A phenylalanine on a loop of the ParE-like toxin domain-containing protein from Xenorhabdus anchors the site considered here. Glycine and alanine precede it, tryptophan follows it, and charged and polar residues lie nearby. The binder is a helical minibinder of 75 residues. All structures and binding changes described below are computational predictions rather than experimental observations.

Target sequence, possibly one domain of the protein: MMICHSRTPEKIMSKAKMQLNRFKQGERISRKVKCTGKQKGAYSTLKINVGAFWRLLSRDAGKNWELMTHERYNKEILK

Starting binder: MSQQQQQQEQQLKEAIARILRRNLDEDVDDDEAVDRAYNQLRRLIRMLAALNGEDVSEETIDSYVEKLTIEFASQ

Predicted starting complex, target first:
Amino acid sequence: MMICHSRTPEKIMSKAKMQLNRFKQGERISRKVKCTGKQKGAYSTLKINVGAFWRLLSRDAGKNWELMTHERYNKEILK
Amino acid sequence: MSQQQQQQEQQLKEAIARILRRNLDEDVDDDEAVDRAYNQLRRLIRMLAALNGEDVSEETIDSYVEKLTIEFASQ
């Protein structure tokens, strides 16, 4: 399941859905994310790149994903 | 603003547009390639701000990057 914030361009949403299909098909396009805040030691946090400037972030090992800008992603992984 | 400064500004804007277009259309799964594109975009935006006499923080550069990436992808 994927959520996105308002103002996400349609091109980016379409590309994100394509990246999630690739992930679901077993392609190794996700990376484990090292959280520096209260989430240390969690292996459940994953990211997928959506072009150079957007990210999909999962906090539950790929069950639910949030689409966001690179700038917001950087803030989110510090929590 | 001088003609030389106007030409330099236009060159920076064109370079920014090229980075945005290229990285919108390409499949970029490599983190190092993504980081290079992002850092290059930030550098060009910083240069443009300096050319216009703006003293901007890194947080303001982040905001400009975010606005431009959204606007370009919305066209």

At the outset, binder residues L20, N23, Y38, L41 and T69 gather around that phenylalanine, target F53. Binder D27 and D29 form salt bridges with target R22, and binder D31 with target R31 and K47. The binder's third helix lies across target P9, I12, W54, T69 and E71. Each step applies a script-chosen edit to the best design so far, the incumbent, which is replaced only when a variant improves on it.

## Step 1: S74V

S74V is predicted to destabilize the complex. Near the end of helix 3, serine only grazes target P9, whereas valine rests against it. Binder V28 gains a backbone hydrogen bond to target N49, but binder D29 loses its bond to target Q19, which may outweigh the gains.

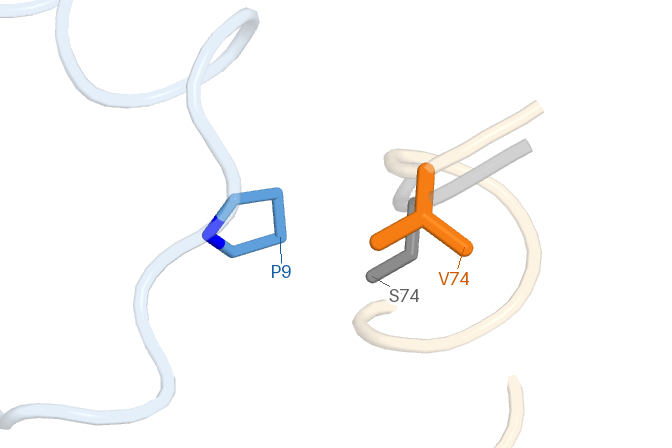
S74V beside target P9, with the old side chain gray, the new one orange and target residues blue. Here and below, any dashes link polar atoms that lie close in one sampled model; only those that persist from model to model count as bonds in the text.

## Step 2: E66N

With E66N installed, the design is expected to be an inferior binder. In helix 3, asparagine keeps glutamate's hydrogen bond to target T69 but no longer reaches target E71, and binder Y38 loses its bond to that residue. The lost contacts apparently matter more than relief from neighbouring negative charges.

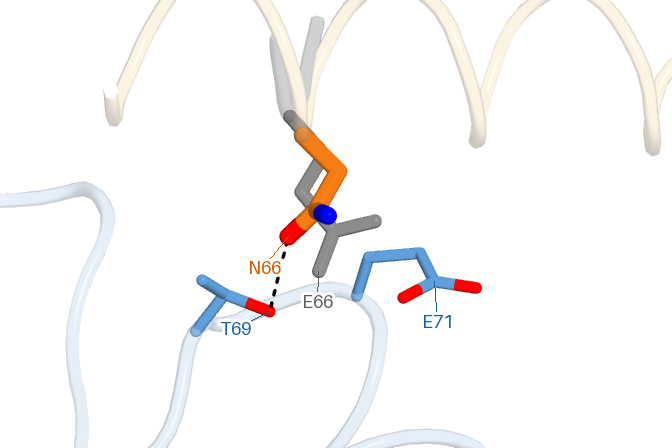
E66N with target T69 and E71.

## Step 3: T69A

The T69A variant's computed affinity is higher than the incumbent's, and the edit is carried forward. Threonine at this helix 3 position touches target F53 and W54, while alanine touches only F53. A small nonpolar side chain may let the helix settle more comfortably against the aromatic surface.

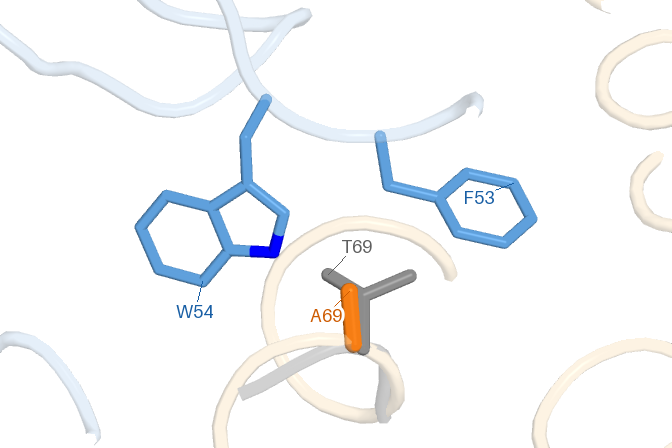
Binder T69A with target F53 and W54.

## Step 4: A69M

A69M greatly destabilizes the modelled complex. Alanine sits against target F53, but with methionine the binder cannot be placed reliably. Together with the preference for alanine over threonine, this suggests that there is little room here.

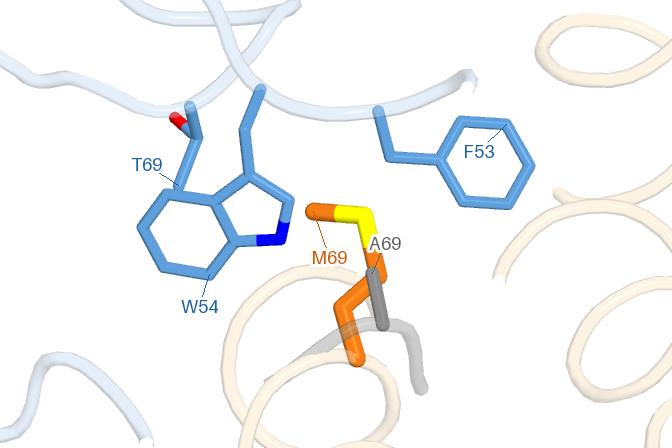
A69M with target F53, W54 and T69.

## Step 5: E66H

Carrying E66H, the design is predicted to bind far less well. Glutamate hydrogen-bonds to target T69 and lies along target E71, while the variant has no dependable bound arrangement. A rigid imidazole ring probably cannot reproduce the reach and geometry of the carboxylate.

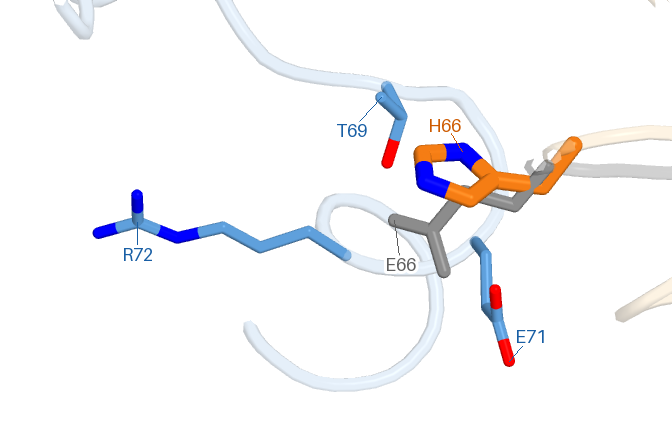
E66H with target T69, E71 and R72.

## Step 6: N23H

Predicted affinity falls with N23H. In the incumbent, this helix 1 asparagine fits against target G51, A52 and F53, and histidine gives up the G51 contact. The larger ring may follow the contour of the loop less closely.

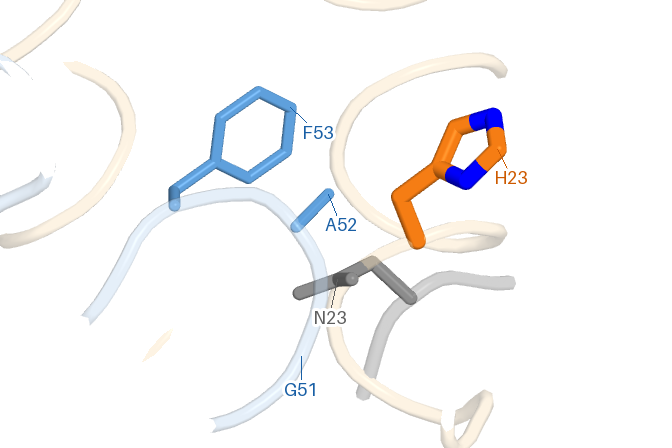
N23H against target G51, A52 and F53.

## Step 7: D30N

D30N is computed to destabilize the complex severely. This aspartate in the binder's loop only brushes target N49, yet its neutral counterpart leaves the binding mode uncertain. The contacts do not explain the result, though the charge might support the loop's shape or complement the basic surface nearby.

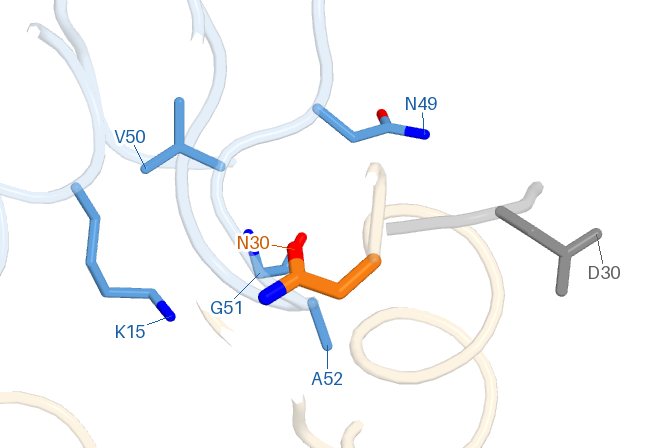
D30N, laid onto the earlier design's pose, with target K15, N49, V50, G51 and A52.

## Step 8: V65F

With V65F in place, a much poorer binder is expected. In the incumbent, this helix 3 valine contacts target F53, and the variant finds no convincing placement. Although aromatic rings often pair well, another ring here probably crowds the side chains already around F53.

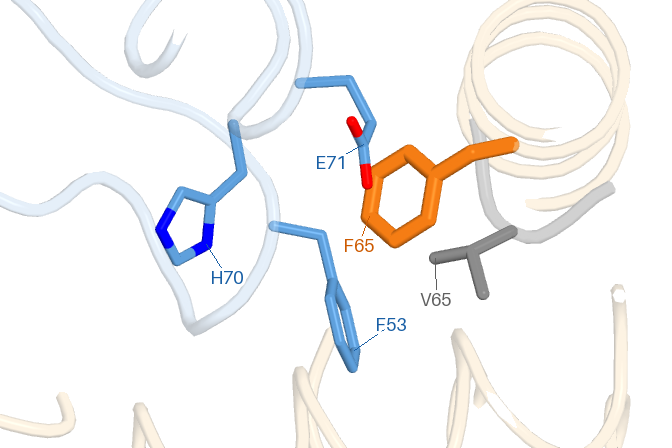
V65F with target F53, H70 and E71.

## Step 9: A37L

The modelled affinity of A37L is about the same as the incumbent's, so alanine stays. Leucine extends from helix 2 onto target F53, which alanine scarcely reaches. However, binder N23 and V34 lose contact with target A52, and binder D31 loses its hydrogen bond to target N49, so the changes may cancel.

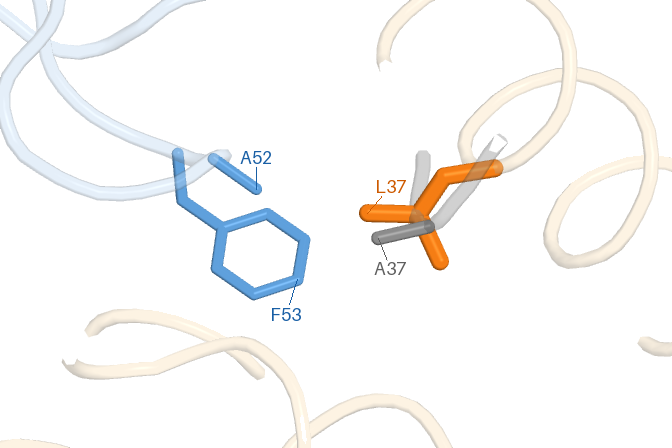
A37L beside target A52 and F53.

## Step 10: D62S

D62S is predicted to stabilize the complex and joins T69A in the incumbent. Aspartate in helix 3 holds a negative charge near target E71, whereas neutral serine settles against that residue. Relief of repulsion is the likely benefit. Binder I19 also gains contact with target F53, and binder Y38 a hydrogen bond to target N74.

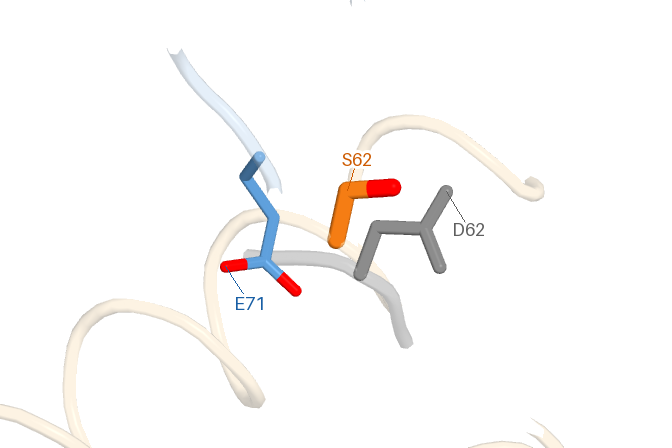
D62S beside target E71.

## Step 11: E66R

E66R yields a far inferior binder in the prediction. Glutamate's contacts with target T69 and E71 give way to an unresolved binding mode. Arginine could in principle pair with E71, but its bulk, or the positive charge of nearby target R72, may count against it.

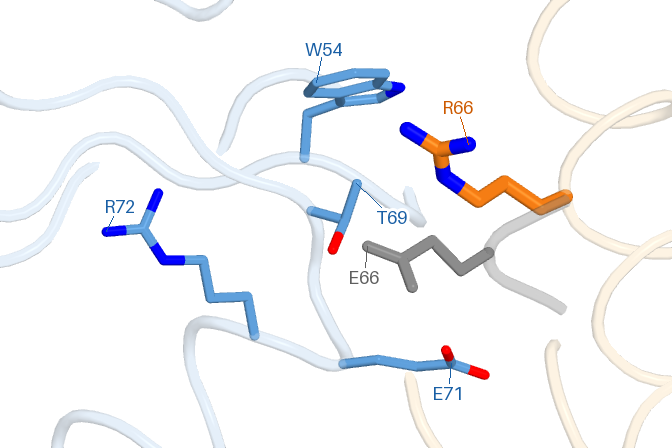
E66R with target W54, T69, E71 and R72.

## Step 12: E66D

Computed affinity is lower for E66D than for the incumbent. Aspartate preserves the charge and the contacts with target T69 and E71, but binder A69 parts from target F53, binder I70 from target T69, and binder D29 from target Q19. The shorter side chain may keep its hydrogen bond only by shifting the helix.

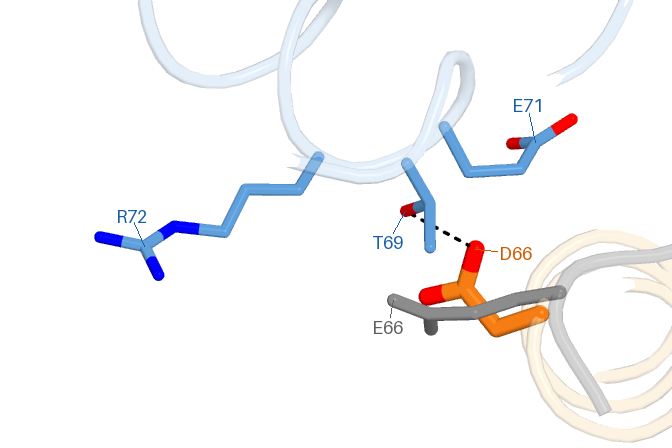
E66D with target T69, E71 and R72.

## Step 13: V28A

V28A strongly destabilizes the predicted complex. Valine in the binder's loop hardly meets target G51, while alanine lies against it and makes a backbone hydrogen bond to target N49. Meanwhile, binder N23, D27 and D29 lose polar links to target A52, K15 and Q19, respectively. Valine may hold the loop in a shape that serves these neighbours.

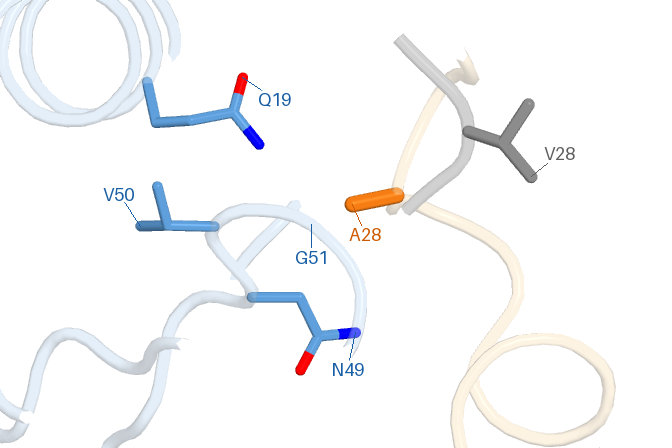
V28A with target Q19, N49, V50 and G51.

## Step 14: D31K

With D31K installed, the design is expected to bind much more weakly. At the start of helix 2, aspartate forms salt bridges with target R31 and K47 and a hydrogen bond to target N49. The lysine variant has no reliable docked position, plausibly because attraction to this basic patch becomes repulsion.

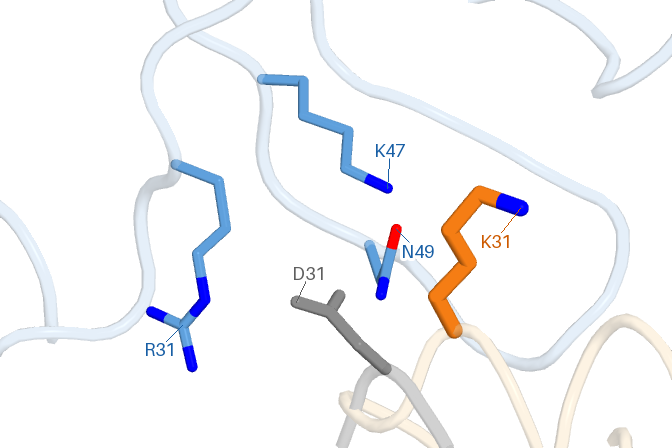
Binder D31K with target R31, K47 and N49.

## Step 15: E26M

The E26M variant has lower predicted affinity. Glutamate in the binder's loop skims target K15, whereas methionine lies on target G51 and A52. New backbone hydrogen bonds form, but binder I19 leaves target F53 and binder L24 loses its backbone bond to target K15. The loop seems to rearrange at a net cost.

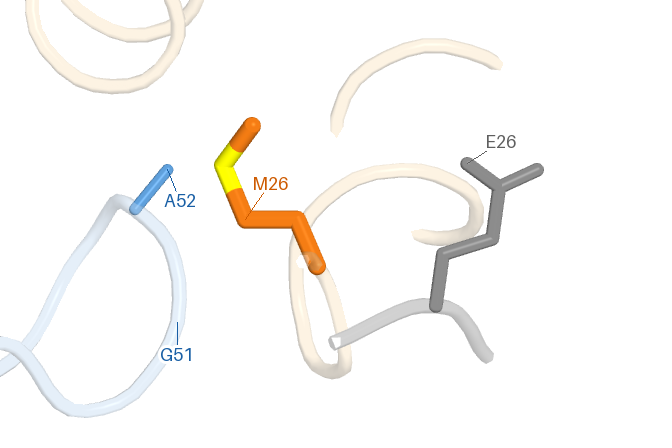
E26M with target G51 and A52, the old binder laid onto the new pose.

## Step 16: V34I

V34I destabilizes the modelled complex. Both side chains reach from helix 2 to target N49 and A52, but with isoleucine, binder I19 loses contact with target F53, and binder N23 and D29 lose hydrogen bonds to target A52 and N49. The extra carbon may wedge the surfaces apart.

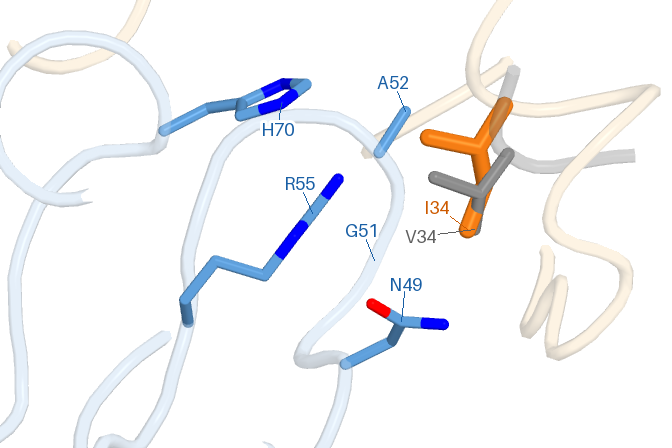
V34I with target N49, G51, A52, R55 and H70.

## Step 17: E26F

Bearing E26F, the design is predicted to be a much weaker binder. Phenylalanine replaces glutamate's marginal contact with target K15 and finds no lasting partner. Binder V28 gains contacts, but binder D27 loses its salt bridge to target K15, and binder D29 its hydrogen bonds to target Q19 and N49. As with methionine, a hydrophobic residue here appears to disturb the loop.

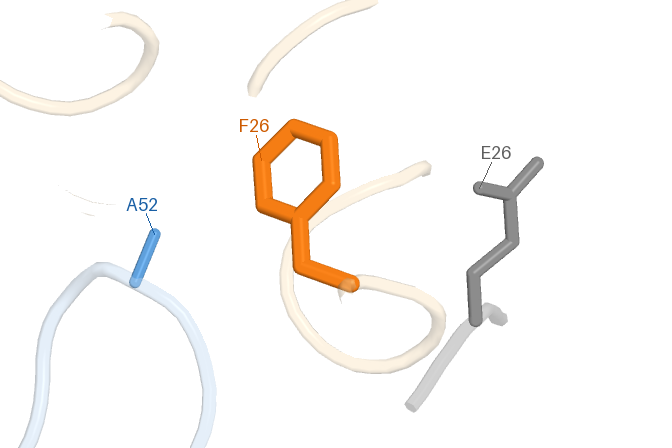
E26F with target A52, the old binder laid onto the new pose.

## Step 18: N23D

Computed affinity rises with N23D, and the edit is kept. Aspartate retains asparagine's hydrogen bond to the backbone of target A52 and its packing against A52 and F53, and adds target G51. Binder L24 now meets target K11, and binder V34 trades target N49 for G51. A carboxylate of nearly the same size may accept the backbone hydrogen bond more strongly while suiting the basic surroundings.

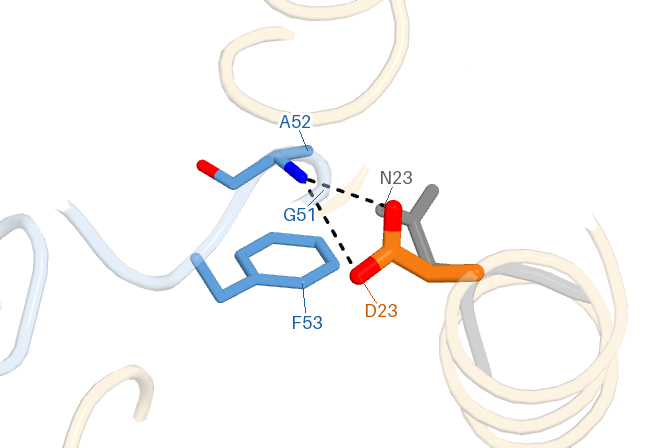
N23D against target G51, A52 and F53.

## Step 19: L41V

L41V leaves the predicted stability of the complex essentially unchanged, and leucine is retained. Valine still reaches target F53 from helix 2, although binder V65 loses contact with target E71. The position seems to tolerate a smaller aliphatic side chain.

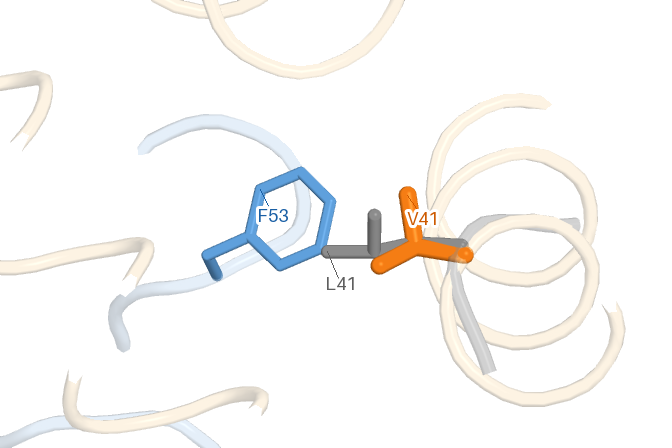
L41V beside target F53.

## The resulting design

The best design overall is N23D/D62S/T69A, which has a confidently modelled interface and is predicted to bind far better than the starting binder.

Final sequence: MSQQQQQQEQQLKEAIARILRRDLDEDVDDDEAVDRAYNQLRRLIRMLAALNGEDVSEETISSYVEKLAIEFASQ

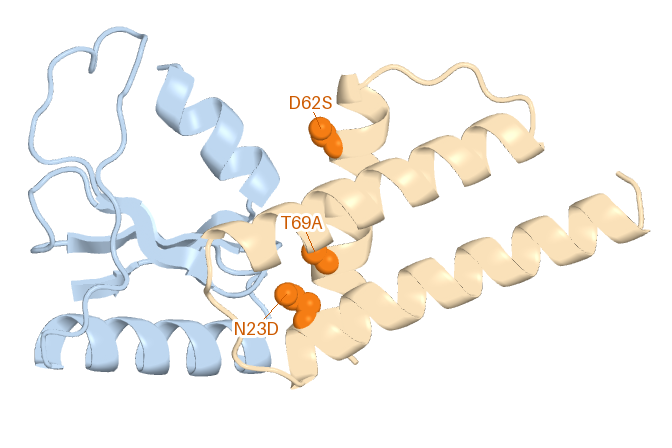
The whole final complex, with the target pale blue, the binder pale orange and the side chains that differ from the start as orange spheres.

## What the target asks of a binder

The predictions favor a close, largely nonpolar enclosure for target F53, built from binder I19, L20, Y38, L41 and A69. Alanine is the best of the residues tried at binder position 69, and valine is preferred to the larger replacements at 34 and 65, while 37 and 41 tolerate some change in aliphatic size. At binder position 23, a compact hydrogen-bond acceptor, preferably aspartate, suits the backbone of target A52.

The favored charge depends on the region. Target K15, R22, R31 and K47 are met by the acidic binder residues D27, D29 and D31. Around target E71, the final model instead has hydrogen bonds from binder S62 and Y38 and a salt bridge from binder R42. Binder position 66 nevertheless does best with glutamate, which bonds to target T69 and outperforms asparagine, aspartate, histidine and arginine. Further along that helix, nonpolar I70 and A73 cover target W54, T69, P9 and I12.

The predictions argue against bulk at binder positions 65 and 69, a negative charge at 62, a positive charge at 31 and hydrophobic residues at 26. They also favor keeping binder V28 and D30, which scarcely contact the target but may position the loop residues that do.